User: The target is a DUF1311 domain-containing protein: MRAYILTIALALSTSSSFAVSTCDSMPTKNQRMDCWSNLIGDYQREAEEYAFAVQESKKVPANVKHAVEEKHQAISNDANARCRKDELGYPENTCYIQQIQMFKDFTYKQTSKFGVPDKRLN

The starting antibody Fv, numbered sequentially along each chain, is: VH: EVQLVESGGGLVKPGGSLRLSCAASGFTFYLYDMSWVRQTPEKRLEWVATISRGGTDTYFPDSVQGRFTISRDNAKNSLYLQMNSLRAEDTAVYYCARISSFFFLGGFDSWGQGTTVTVSS VL: DIVMTQTPLSLSVTPGQPASISCKSSQSLLSSNGRTYLNWYLQKPGQSPQLLIYLASRRFSGVPDRFSGSGSGTDFTLKISRVEAEDVGVYYCLQSLNGPPTFGGGTKVEIK

Co-folded model of the target and the binder:
Amino acid sequence: MRAYILTIALALSTSSSFAVSTCDSMPTKNQRMDCWSNLIGDYQREAEEYAFAVQESKKVPANVKHAVEEKHQAISNDANARCRKDELGYPENTCYIQQIQMFKDFTYKQTSKFGVPDKRLN
Amino acid sequence: EVQLVESGGGLVKPGGSLRLSCAASGFTFYLYDMSWVRQTPEKRLEWVATISRGGTDTYFPDSVQGRFTISRDNAKNSLYLQMNSLRAEDTAVYYCARISSFFFLGGFDSWGQGTTVTVSS
Amino acid sequence: DIVMTQTPLSLSVTPGQPASISCKSSQSLLSSNGRTYLNWYLQKPGQSPQLLIYLASRRFSGVPDRFSGSGSGTDFTLKISRVEAEDVGVYYCLQSLNGPPTFGGGTKVEIK
Repeated sequence: MRAYILTIALALSTSSSFAVSTCDSMPTKNQRMDCWSNLIGDYQREAEEYAFAVQESKKVPANVKHAVEEKHQAISNDANARCRKDELGYPENTCYIQQIQMFKDFTYKQTSKFGVPDKRLN
Repeated sequence: EVQLVESGGGLVKPGGSLRLSCAASGFTFYLYDMSWVRQTPEKRLEWVATISRGGTDTYFPDSVQGRFTISRDNAKNSLYLQMNSLRAEDTAVYYCARISSFFFLGGFDSWGQGTTVTVSS
Repeated sequence: DIVMTQTPLSLSVTPGQPASISCKSSQSLLSSNGRTYLNWYLQKPGQSPQLLIYLASRRFSGVPDRFSGSGSGTDFTLKISRVEAEDVGVYYCLQSLNGPPTFGGGTKVEIK
């Protein structure tokens, strides 16, 4: 999408750090929570698609499929165990996104040699 | 550990009202769609209500539409079911249930212990 | 609404023997996105339901590998390769593809 360097220069996010700052700039607590929920939801859907691509592969061994599935299911518990807590006692949102990205990295490392397309960027 | 703890059940006469509460802990509550599911005395499971993570979308089966409302307070990690115009057939154990996603994986991946509602004259 | 029919209504199993439970839906549970929205739950005596299998064949976290789900379209099977005493309870299937999510009527599993 070549939309548009001029549009970006006017006020658009150009990185994950800028997108994160955009959610935190929302005027009300509920708006900030909704912004984060939608953003993390997008990352969760990407992780689900990657996990699904692994399960559909005819080349990935069963033990590798199992390891990816277990790691995918563990993301929420891993975030709860590893992340600093926000004021409500929940994992900080940026750290939660990092746990999702770590799952994608794990999945790439385990499955790329079996020809599963790299979905870390989708 | 995901924990869901329901409260507010009890005995009520037909036409009465009850408000159920569910306290959530061990997960980031506002990232999850939430549901109420009930189990009849005959042990049949029946979906009762769903609310989106942001609280903006709510869904009900025809059997409770217009009588029940679902709400949440994400700052208090709490889910609610307001039940009005109760009928004998609403007698059940009511479970609070967490959904992995509204459209994608579907289903209920964590359940509370339940709270009993008895509607009897 | 999608009707979910479970068979048998109950079964009595000698410990260590296999068990098989059938669930049939009145419509295909295969989504256009390639996923099959069929879950299995176990409700042990005195407990709430717990998720065993999602997307027809995937084991939920902590579920022993003696549990397996299979099937597609409208016909689904839950298998327990070697039934243990802790597997006693009522098993339910759930569809979450279309309309209200709907459960099967349940299959009670007992040890004889």

Advisor: The structures and binding effects here are all computed predictions, not experimental findings.

User: VL R35 forms a salt bridge with target E49 and rests against F52, while VL Y54 hydrogen-bonds to target Q73. After VL R35I and Y54Q, does binding go down?

Advisor: Yes, predicted binding goes down, so the starting design remains the parent sequence. No reliable pose emerges. Losing the charge pair or the tyrosine's reach could be responsible.

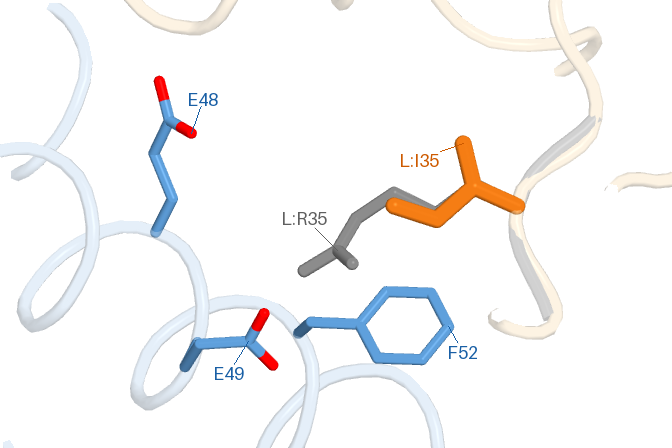
VL R35I is overlaid on the parent's pose near target E48, E49 and F52, with the old side chain gray, the new orange and target residues blue. Throughout, dashed lines are the polar contacts of just the one model drawn; some don't hold up in repeat predictions, and the text doesn't count them.

User: Following VL R35H alone, at that same E49 and F52 contact, how does the candidate compare with the parent sequence?

Advisor: It is predicted to bind worse and is dropped. Its placement is uncertain, but histidine, shorter and mostly neutral, probably cannot replace the salt bridge.

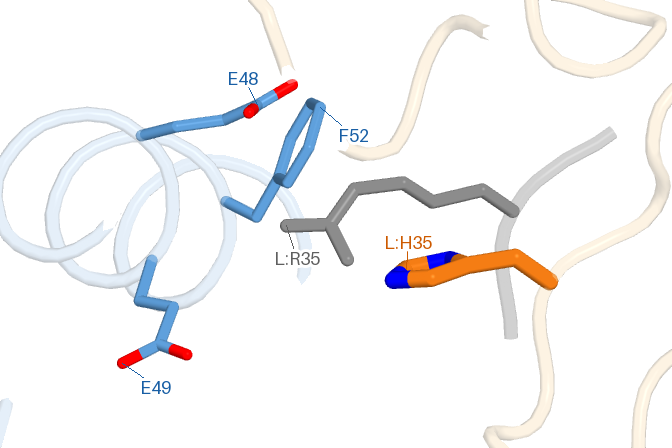
VL R35H is shown with target E48, E49 and F52.

User: VH F102 in CDR-H3 and VL P100 in CDR-L3 make no consistent target contact. How would VH F102I with VL P100W change the interaction?

Advisor: It would strengthen it, by prediction, and both mutations enter the parent sequence. VH I102 only grazes target E48, and VL W100 finds no lasting contact. The contacts don't explain the gain, and neither mutation can be credited alone.

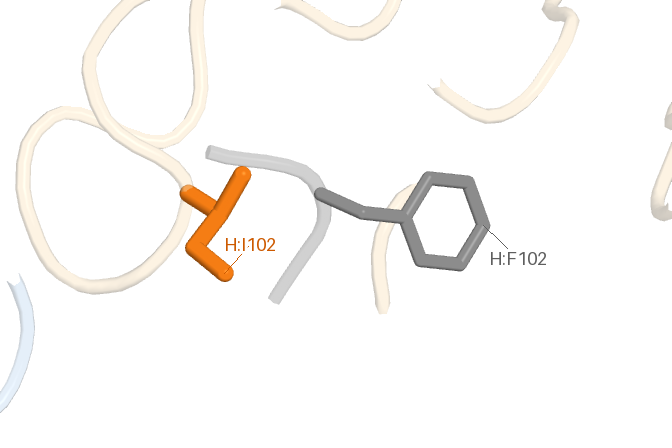
VH F102I is shown with the earlier binder overlaid on the new pose and no target residue close enough to draw.

User: VL S61 in CDR-L2 hydrogen-bonds through its backbone to target Q73. Is S61N worth pursuing for binding?

Advisor: Yes, it is predicted to bind far better and is carried forward. Asparagine keeps that bond, adds hydrogen bonds to target Q73 and the E70 backbone, and lies against both residues. Its longer amide probably reaches partners on this helix that serine cannot. VL R35 also gains a salt bridge with target E48.

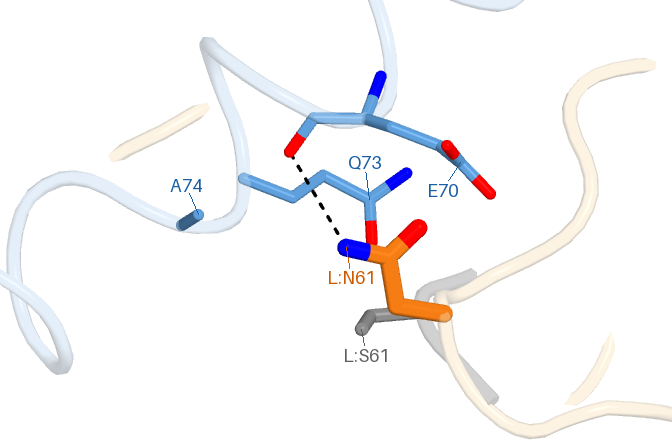
VL S61N is shown with target E70, Q73 and A74.

User: VH Y30 touches target M33, S37 and Y90 and hydrogen-bonds to S37 and N93. VH R53 touches target S37 and hydrogen-bonds to Q44. Tell me whether VH Y30N with R53Y affects binding.

Advisor: It seems to: modelled binding weakens greatly, so the parent sequence stands. There is no dependable pose to inspect. Losing the aromatic surface at VH 30 or arginine's hydrogen bonding at VH 53 could each contribute.

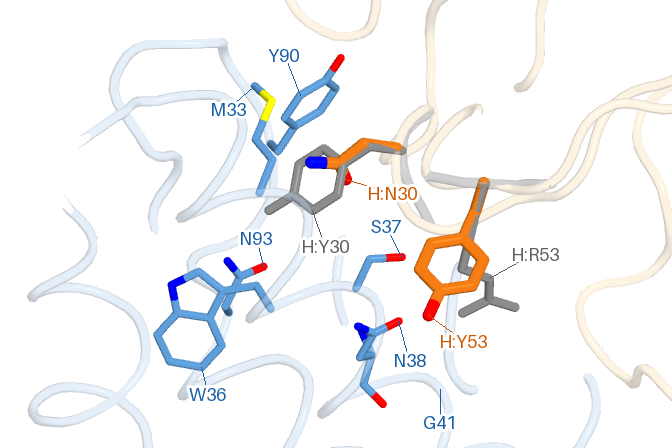
VH Y30N and R53Y are overlaid on the parent's pose beside target M33, W36, S37, N38, G41, Y90 and N93.

User: VL R35 now pairs with target E48 and E49 and touches F52. Would an R35L candidate lose grip?

Advisor: Yes, its predicted grip loosens sharply, and it is discarded. Leucine still meets target F52, but the salt bridges vanish, the pose shifts, and VL R58 loses a hydrogen bond to target Q55. Together with the isoleucine and histidine candidates, this suggests that the acidic patch needs a positive partner.

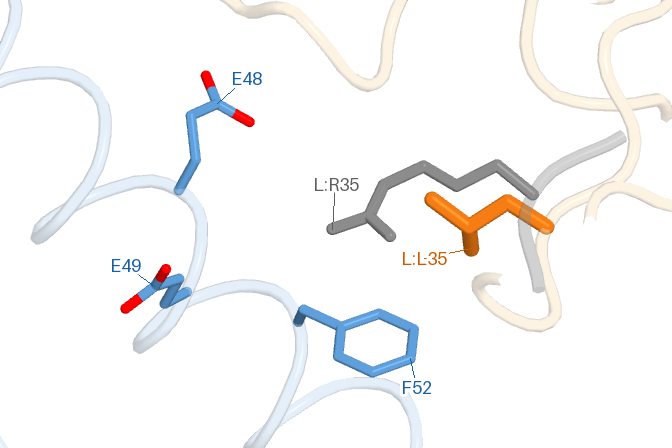
VL R35L is shown with target E48, E49 and F52.

User: VL R59 makes a backbone hydrogen bond to target Q73. After R59Y, does binding go down?

Advisor: No, predicted binding goes up instead, and the mutation joins the parent sequence. Tyrosine keeps the same backbone bond, while VH R53 now sits near the similarly charged target R45. Neither observation explains the improvement.

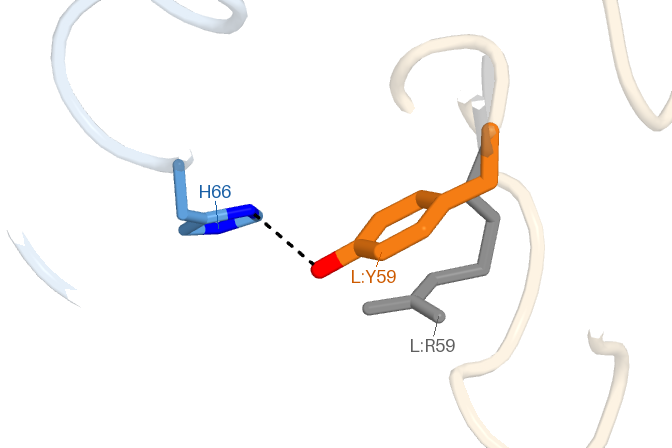
VL R59Y is shown with target H66.

User: VH L31 rests against target S37 and I40, and VL R58 against target Q55. Following VH L31F and VL R58K, how does binding compare?

Advisor: The candidate is predicted to bind far worse than the parent sequence, which stays. Phenylalanine adds contact with target Y96 and lysine adds a hydrogen bond to Q55, but VH R53 loses its bond to the target S37 backbone and leaves R45. The bulkier ring might disturb the fit, though the lysine could equally be responsible.

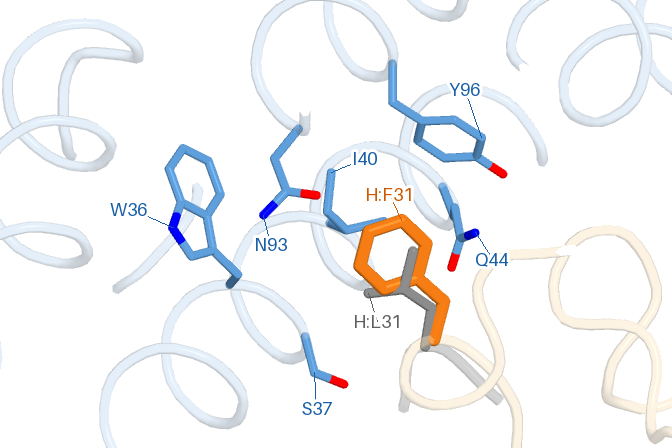
VH L31F is shown with target W36, S37, I40, Q44, N93 and Y96.

User: VH I102 now lies against target H72 and Q73. How would I102P change the interaction?

Advisor: It is expected to weaken it, so isoleucine stays. Proline touches target Q44 instead, VH F104 loses its Q44 contact, and VL R35 loses its bridge to target E48. Proline's constrained backbone may reshape CDR-H3.

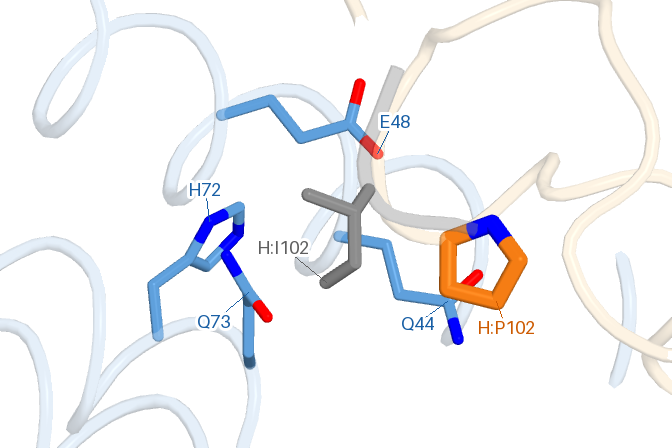
VH I102P is shown with target Q44, E48, H72 and Q73.

User: VL R58 leans on target Q55. Is R58N worth pursuing?

Advisor: No, it is predicted to bind far worse and is set aside. Its pose is unresolved, but asparagine may lack the reach or charge that suits this site.

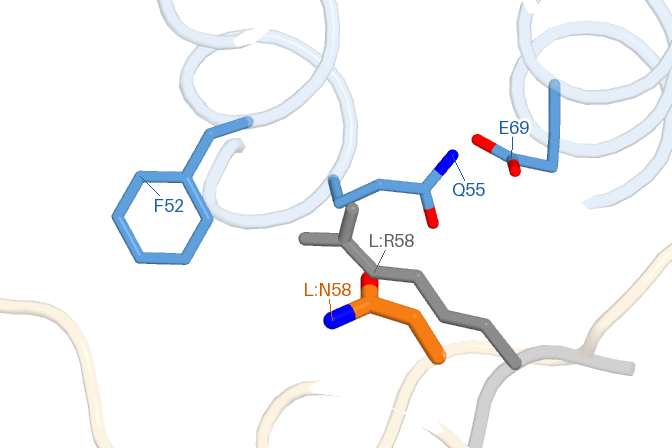
VL R58N is shown with target F52, Q55 and E69.

User: VL R58 touches target Q55, and VL N61 touches and hydrogen-bonds to target E70 and Q73. Tell me whether VL R58M with N61H affects binding.

Advisor: It seems to: computed binding weakens greatly, and neither mutation is kept. Methionine still touches target Q55, but histidine retains only the backbone bond to Q73, and VH F104 loses contact with target R45 and E48. Losing the amide's fit plausibly hurts, although the two mutations cannot be separated here.

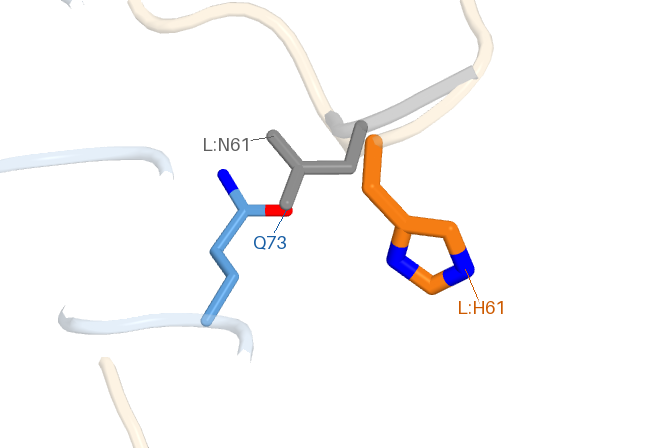
VL N61H is shown near target Q73, with the earlier binder overlaid on the new pose.

User: If VL R58F alone were made at that Q55 contact, would the candidate lose grip?

Advisor: Yes, its modelled grip loosens sharply, so arginine stays. Phenylalanine still touches target Q55, while VH F104 loses target Q44 and R45. Touching Q55 appears insufficient. Arginine's particular shape and charged group may matter, since even the lysine-containing candidate fares poorly.

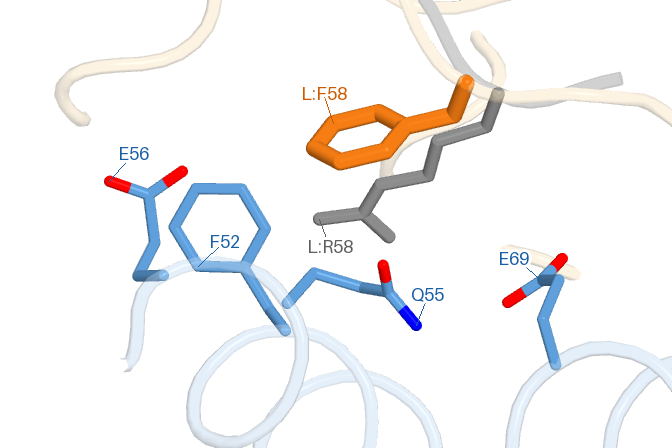
VL R58F is shown with target F52, Q55, E56 and E69.

User: VH R53 touches target S37, hydrogen-bonds to its backbone and to Q44, and sits near R45. After R53K, does binding go down?

Advisor: Yes, predicted binding goes down, and the parent sequence is unchanged. Lysine merely brushes target S37 and G41. The charge is preserved, so arginine's reach and branched hydrogen-bonding group probably make the difference.

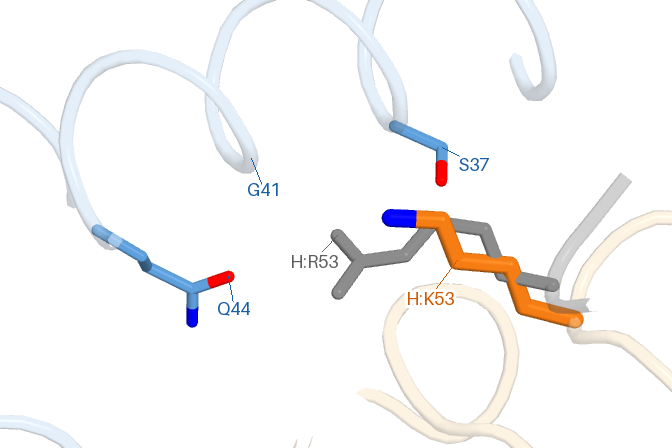
VH R53K is shown with target S37, G41 and Q44.

User: VH T28 in CDR-H1 rests on Y90 in a target loop. Following T28D, how does the candidate compare?

Advisor: It is predicted to bind far worse and is not kept. Aspartate hydrogen-bonds to target S76 and N80 in a shifted pose. VH R53 loses its bond to the target S37 backbone, and VH F104 loses target Q44 and R45. The new bonds seem to come at the expense of the wider fit.

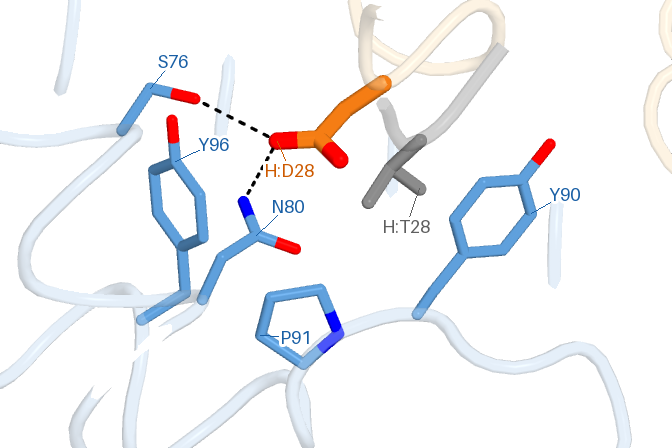
VH T28D is shown with target S76, N80, Y90, P91 and Y96.

User: Which design is best overall?

Advisor: The candidate carrying VH F102I and VL R59Y, S61N and P100W has a confidently modelled interface and is predicted to bind far better than the start: VH: EVQLVESGGGLVKPGGSLRLSCAASGFTFYLYDMSWVRQTPEKRLEWVATISRGGTDTYFPDSVQGRFTISRDNAKNSLYLQMNSLRAEDTAVYYCARISSIFFLGGFDSWGQGTTVTVSS VL: DIVMTQTPLSLSVTPGQPASISCKSSQSLLSSNGRTYLNWYLQKPGQSPQLLIYLASRYFNGVPDRFSGSGSGTDFTLKISRVEAEDVGVYYCLQSLNGWPTFGGGTKVEIK

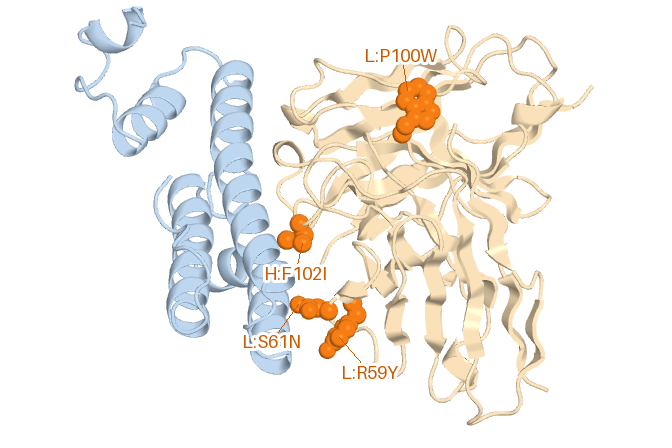
The final complex shows the target in pale blue and the binder in pale orange, with mutated side chains as orange spheres.

User: What does this target want from a binder?

Advisor: The predictions favor arginine at VL 35 for target E48 and E49, at VL 58 beside target Q55, and at VH 53 for target S37 and Q44. Around target E70 and Q73, they favor hydrogen bonding, most clearly from asparagine at VL 61. Tyrosine is preferred at VL 59 for unclear reasons, and VL W100 is supported only alongside VH I102.

The favored pose also keeps small, neutral VH T28 on target Y90, VL Y54 bonded to target E69 and Q73, and aromatic or hydrophobic packing from VH Y30, L31, I102 and F104. The predictions argue against replacing those arginines, even with lysine at VH 53, against proline at VH 102 or aspartate at VH 28, and against gaining local contacts at the cost of the surrounding interface.